Side-chain replacements in a minibinder against a CULT domain protein

The starting design was a 69-residue minibinder with three helices and a short C-terminal tail. It sat against strands and loops of a CULT domain-containing protein from a Gammaproteobacteria bacterium. All structures and effects on binding described here were computed, not measured.

Target sequence: MSTANIETVTDLEEFVELTPTRPRKLVVCLQCRHHLADADDALFVDGLHEFELTNPHGIVHKFRCFRDALGCAIEGRPTAADTWFPGHTWRLASCGNCRTHLGWFFESEKSFYGLLTIKTTVTSLDEYTGST

Starting design: NNNMTEEEMREMMKELVDEIFEELKEEYPEDEEEIFERAKEMFKEMVDEMEEPDEEDFMDFFKQQLYNI

The binder's tail lay among the target's Trp84, Trp90 and Trp104. Helices 1 and 2 met the target around His57 and Ile59, while Glu6 of helix 1 and Asp57, Phe61 and Gln64 of helix 3 gathered around the target's Arg77.

The first design carried Asp57→Pro in helix 3, where the aspartate had formed a salt bridge with target Arg77. Predicted affinity rose, and this became the running best. Proline made no lasting target contact, so it may have helped by stiffening the early part of the helix.

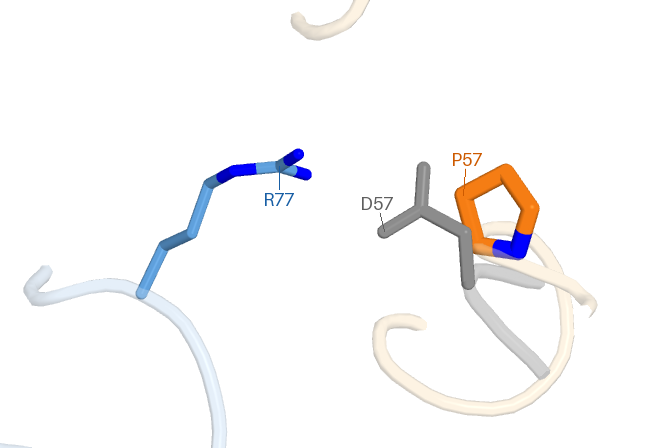
Asp57→Pro near target Arg77, with the old side chain gray, the new one orange and target residues blue. Dashes in these pictures mark polar contacts in a single prediction; the text goes by what most predictions agree on, which may be fewer bonds.

Next came Ile69→Pro at the binder's tip, where isoleucine had touched target Asp82, Trp84, Trp90, Trp104 and Phe106. The replacement was predicted to be helpful and was kept. Proline retained the tryptophan contacts, and binder Asn68 gained hydrogen bonds to target Asn55 and His57. The compact ring probably suited the aromatic pocket and steadied its neighbor.

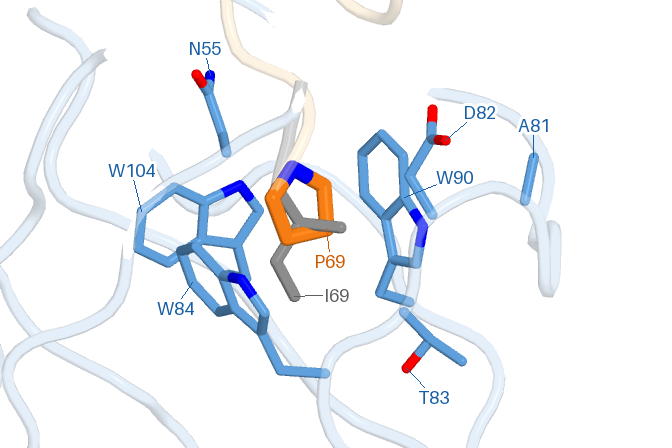
Ile69→Pro among target Asp82, Trp84, Trp90 and Trp104.

Asn68→Thr changed a tail residue that had hydrogen-bonded to target Asn55, His57 and Asp82 and rested against Trp90. It was predicted to be harmless but no improvement, and the running best stood. Threonine kept the backbone bond to Asn55 and the Asp82 and Trp90 contacts. New packing against target Pro56 perhaps offset the lost side-chain bonds to Asn55 and His57.

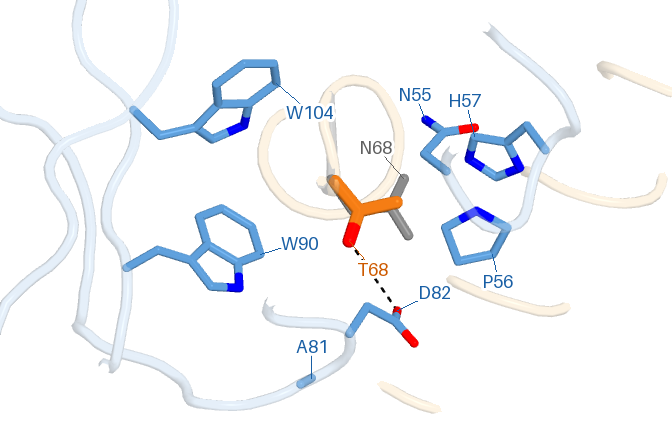
Asn68→Thr with target Asn55, Pro56, His57, Asp82 and Trp90.

Phe21→His and Lys25→Leu were made together in helix 1. The phenylalanine had leaned on target His57, and the lysine had hydrogen-bonded to that residue's backbone. The pair gave a far poorer predicted binder and was dropped. His21 touched and hydrogen-bonded to His57, but Leu25 held no stable contact, and binder Gln65 and Asn68 lost their bonds to His57. The hold on this target loop seemed to have loosened, though this design alone could not apportion the blame.

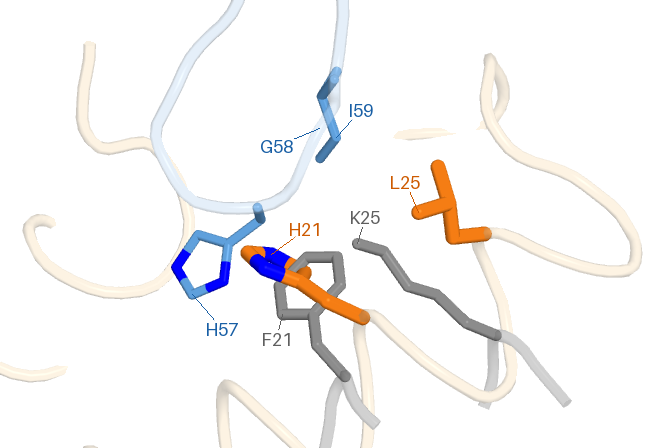
Phe21→His and Lys25→Leu beside target His57, Gly58 and Ile59.

Another design combined Phe21→Lys, at the contact with target His57, and Glu32→Val in helix 2, where glutamate had lain against target Ile59. By the model it was far less likely to bind, and it was set aside. The binder could not be placed reliably, leaving no contacts to explain the loss.

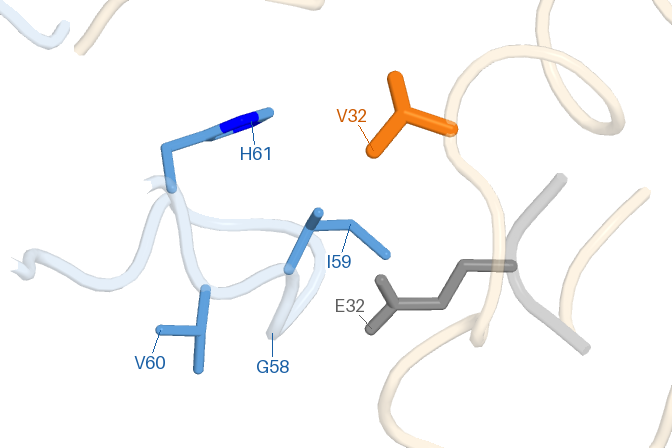
Glu32→Val, laid onto the earlier design's pose, with target Gly58, Ile59, Val60 and His61.

In helix 3, Gln64→Leu replaced a residue that had hydrogen-bonded to the backbone of target Arg77 and touched Trp90. Predicted affinity fell, so glutamine stayed. Leucine lay against target Trp90 and Leu92, but hydrophobic contact apparently did not repay the missing hydrogen bond.

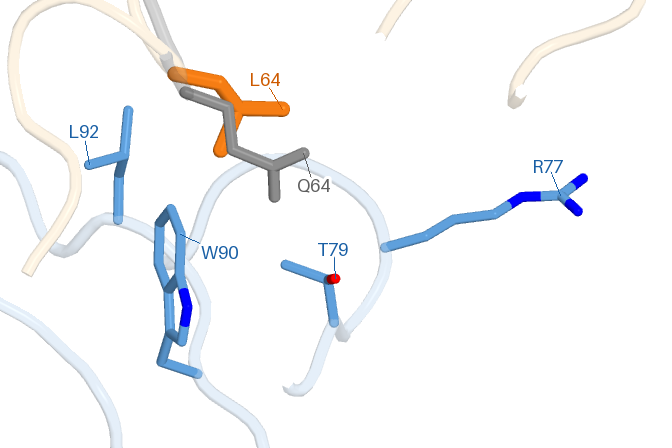
Gln64→Leu with target Arg77, Thr79, Trp90 and Leu92.

Tyr67→Phe removed the hydroxyl from a helix 3 residue that had rested on target His101 and made a backbone hydrogen bond to Trp104. The design was inferior by the score and was not kept. Phenylalanine preserved both interactions, so the contacts did not explain the result.

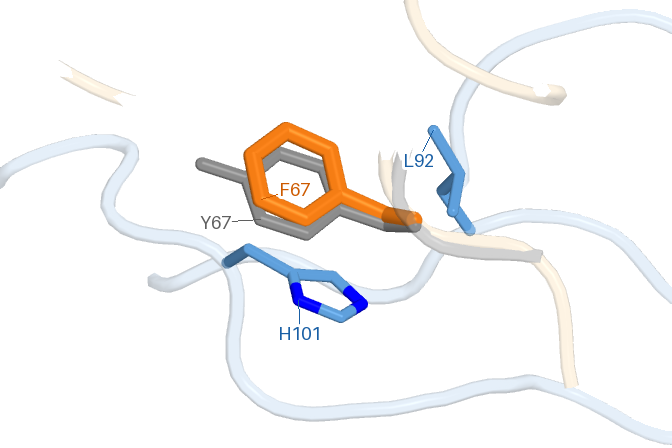
Tyr67→Phe beside target Leu92 and His101.

Phe21→His was then tried alone, at the helix 1 contact with target His57. It was predicted to be harmful and was discarded. Histidine touched target Ile59 instead, and binder Lys25 lost its bond to the His57 backbone, suggesting that the phenyl ring helped seat this region. The earlier pair had fared worse still, which implied an added cost from Lys25→Leu.

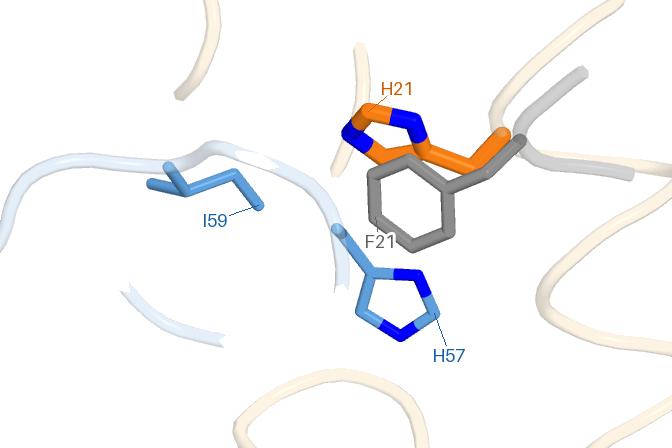
Phe21→His with target His57 and Ile59.

Phe36→Trp and Pro69→Leu came together. Phe36, in helix 2, had touched target Ile59, and Pro69 had sat among the target's tryptophans. Predicted affinity fell sharply, and neither was kept. No dependable pose emerged. Either larger side chain might have crowded its site, but their effects could not be separated.

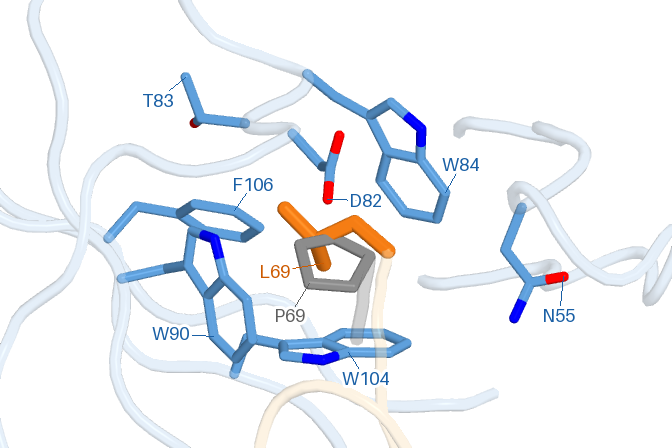
Pro69→Leu among target Trp84, Trp90, Trp104 and Phe106.

Val17→Thr altered a helix 1 residue that had only grazed target His57. The design was about level by the score, leaving the running best unchanged. Threonine grazed His57 too, while binder Gln64 picked up a contact with target Leu92. Threonine's similar size and branching probably made it an easy substitute.

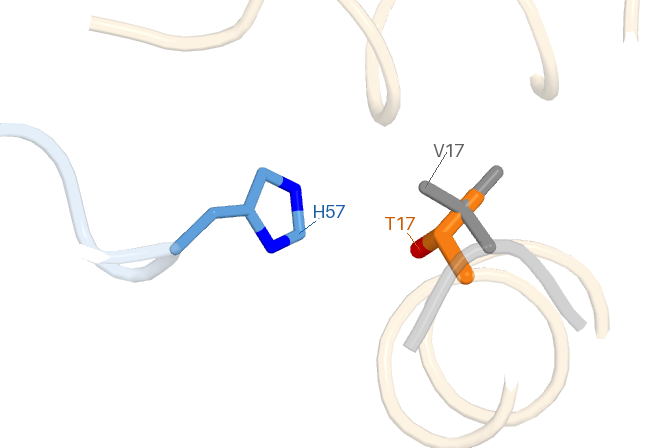
Val17→Thr near target His57.

Glu45→Gln in helix 2 was paired with Asp60→Glu in helix 3. Neither original residue had kept in steady touch with the target. The result was a better predicted binder, and both replacements entered the running best. Gln45 still made no lasting contact, whereas Glu60 lay against target Gly76 and Arg77, forming a salt bridge with the arginine and a hydrogen bond to its backbone. Binder Glu32 also gained a bond to the backbone of target Val60. Glutamate's longer reach at position 60 was a plausible cause, although neither replacement was tested alone.

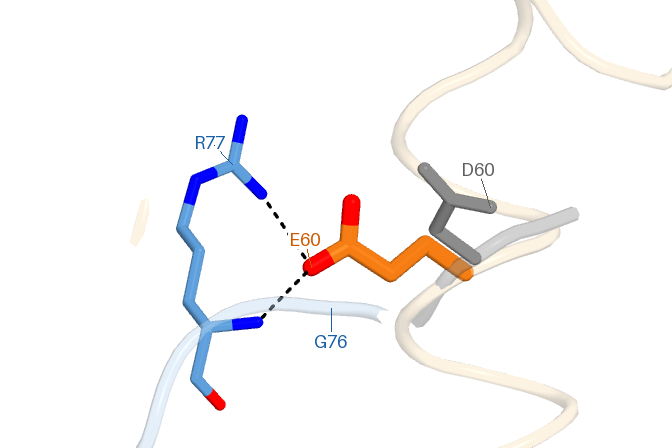
Asp60→Glu beside target Gly76 and Arg77.

Phe36→Leu replaced a helix 2 ring that by now touched target Ile59 and His61. The model rated this design less likely to bind, and phenylalanine was retained. Leucine reached only Ile59, while binder Phe21 lost its packing against Ile59 and Glu32 its packing against Val60. The larger ring probably supported the whole patch.

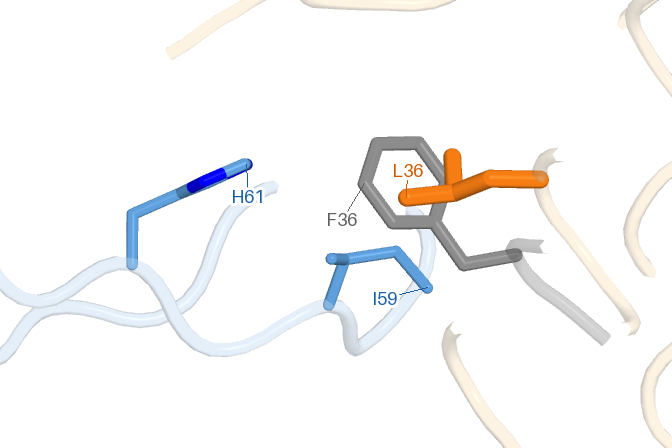
Phe36→Leu with target Ile59 and His61.

Glu6→Pro changed a helix 1 residue that had lain against target Arg77 and formed a salt bridge with it. The replacement was predicted to be harmful and was dropped. Proline still touched Arg77 but could not pair with its charge, and binder Glu60 lost its own salt bridge and packing there. The two glutamates may have held the arginine in place together.

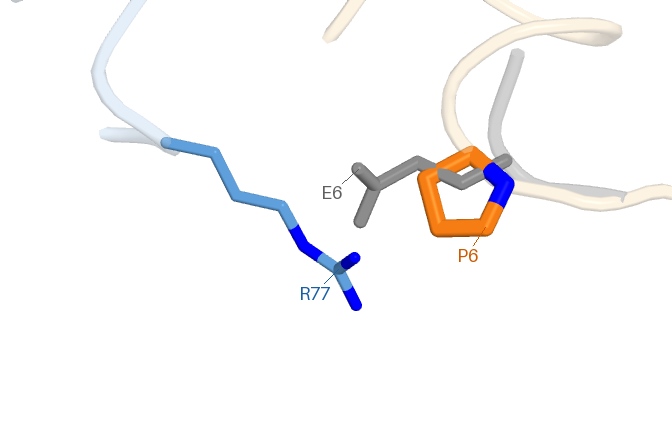
Glu6→Pro beside target Arg77.

Lys25→Arg kept the positive charge of the helix 1 residue that had bonded to the backbone of target His57. The design was far inferior by the score, so lysine stayed. With no trustworthy pose, the cause remained uncertain, though the broad guanidinium group may have fitted poorly against the loop.

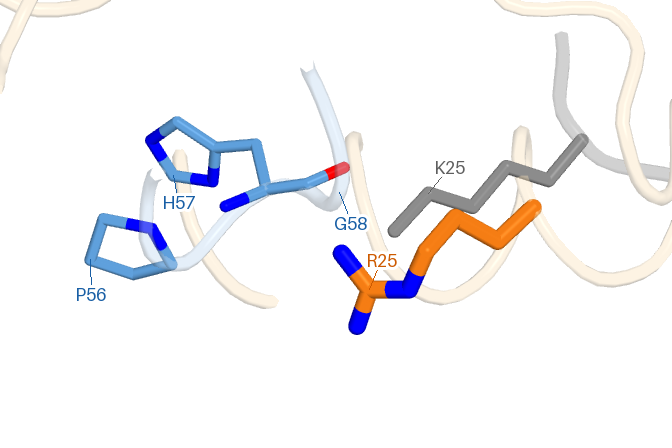
Lys25→Arg with target Pro56, His57 and Gly58.

Pro69→Phe put an aromatic ring at the tip, where proline in the running best had touched target Trp84 and Trp90. Predicted affinity fell steeply, and proline was retained. The model found no convincing placement. Since isoleucine had also trailed proline, the pocket probably preferred a small, constrained residue.

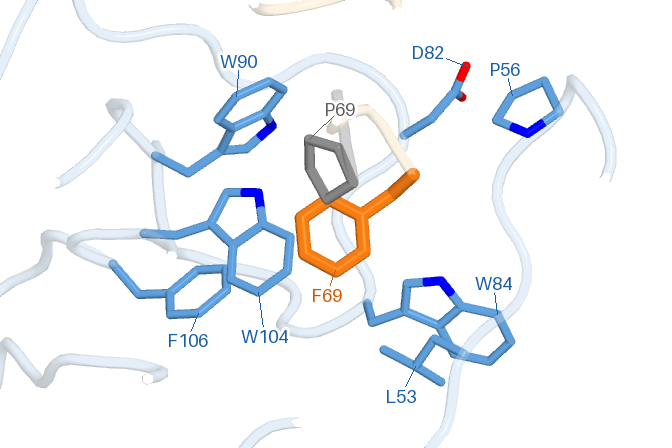
Pro69→Phe among target Trp84, Trp90, Trp104 and Phe106.

Val17→Gln returned to the helix 1 position that had just brushed target His57. It was predicted to be very harmful and was discarded. No reliable complex was available to inspect. Given that threonine had been tolerated, length or loss of branching seemed a likelier problem than polarity alone.

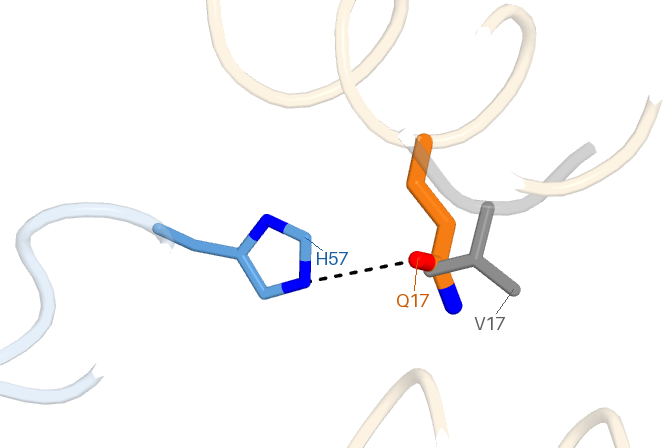
Val17→Gln near target His57.

Asn68→Thr was repeated on the newer running best, where asparagine still bonded to target Asn55, His57 and Asp82 and touched Trp90. This time it gave a poorer predicted binder, and asparagine stayed. Threonine made the same contacts as before, but binder Glu32 lost its hold on target Val60, and Glu6 its packing against Arg77. Those distant changes may explain why a once harmless replacement now carried a cost.

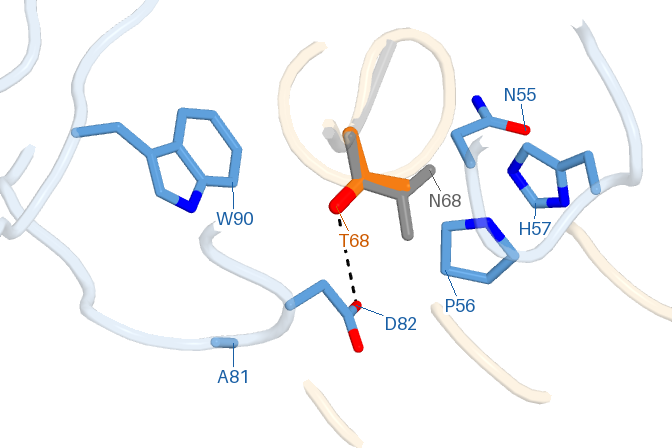
Asn68→Thr beside target Asn55, Pro56, His57, Asp82 and Trp90.

The best design overall carried Asp57→Pro, Ile69→Pro, Glu45→Gln and Asp60→Glu. It was a far better predicted binder than the start, with a confidently modelled interface.

Final design: NNNMTEEEMREMMKELVDEIFEELKEEYPEDEEEIFERAKEMFKQMVDEMEEPDEEPFMEFFKQQLYNP

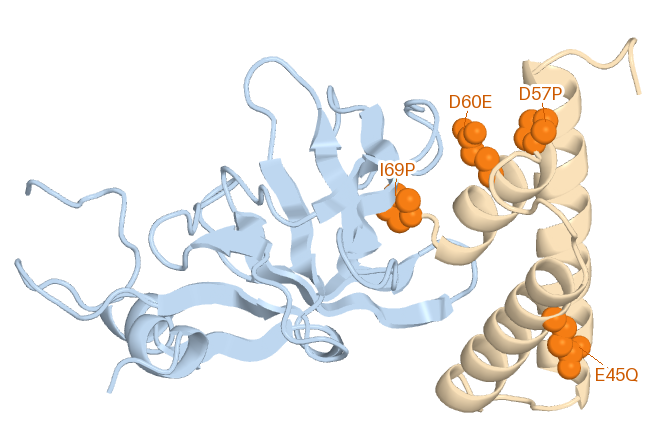
The whole final complex, with the target pale blue, the binder pale orange and side chains that differ from the start as orange spheres.

The predictions favored a compact proline at binder position 69 for the target's tryptophan pocket, supported by hydrogen-bonding amides at 64 and 68 and tyrosine at 67. Around target Arg77 they favored glutamates at binder positions 6 and 60, the latter tested only alongside Gln45, and proline over aspartate at 57. Along the target's His57 to His61 stretch they favored phenylalanines at binder positions 21 and 36, lysine at 25 and a small branched residue at 17. They argued against a bulky tip, against giving up those phenyl rings or the polar bonds at 6 and 64, and against assuming that close substitutes, such as arginine at 25 or phenylalanine at 67, would be safe.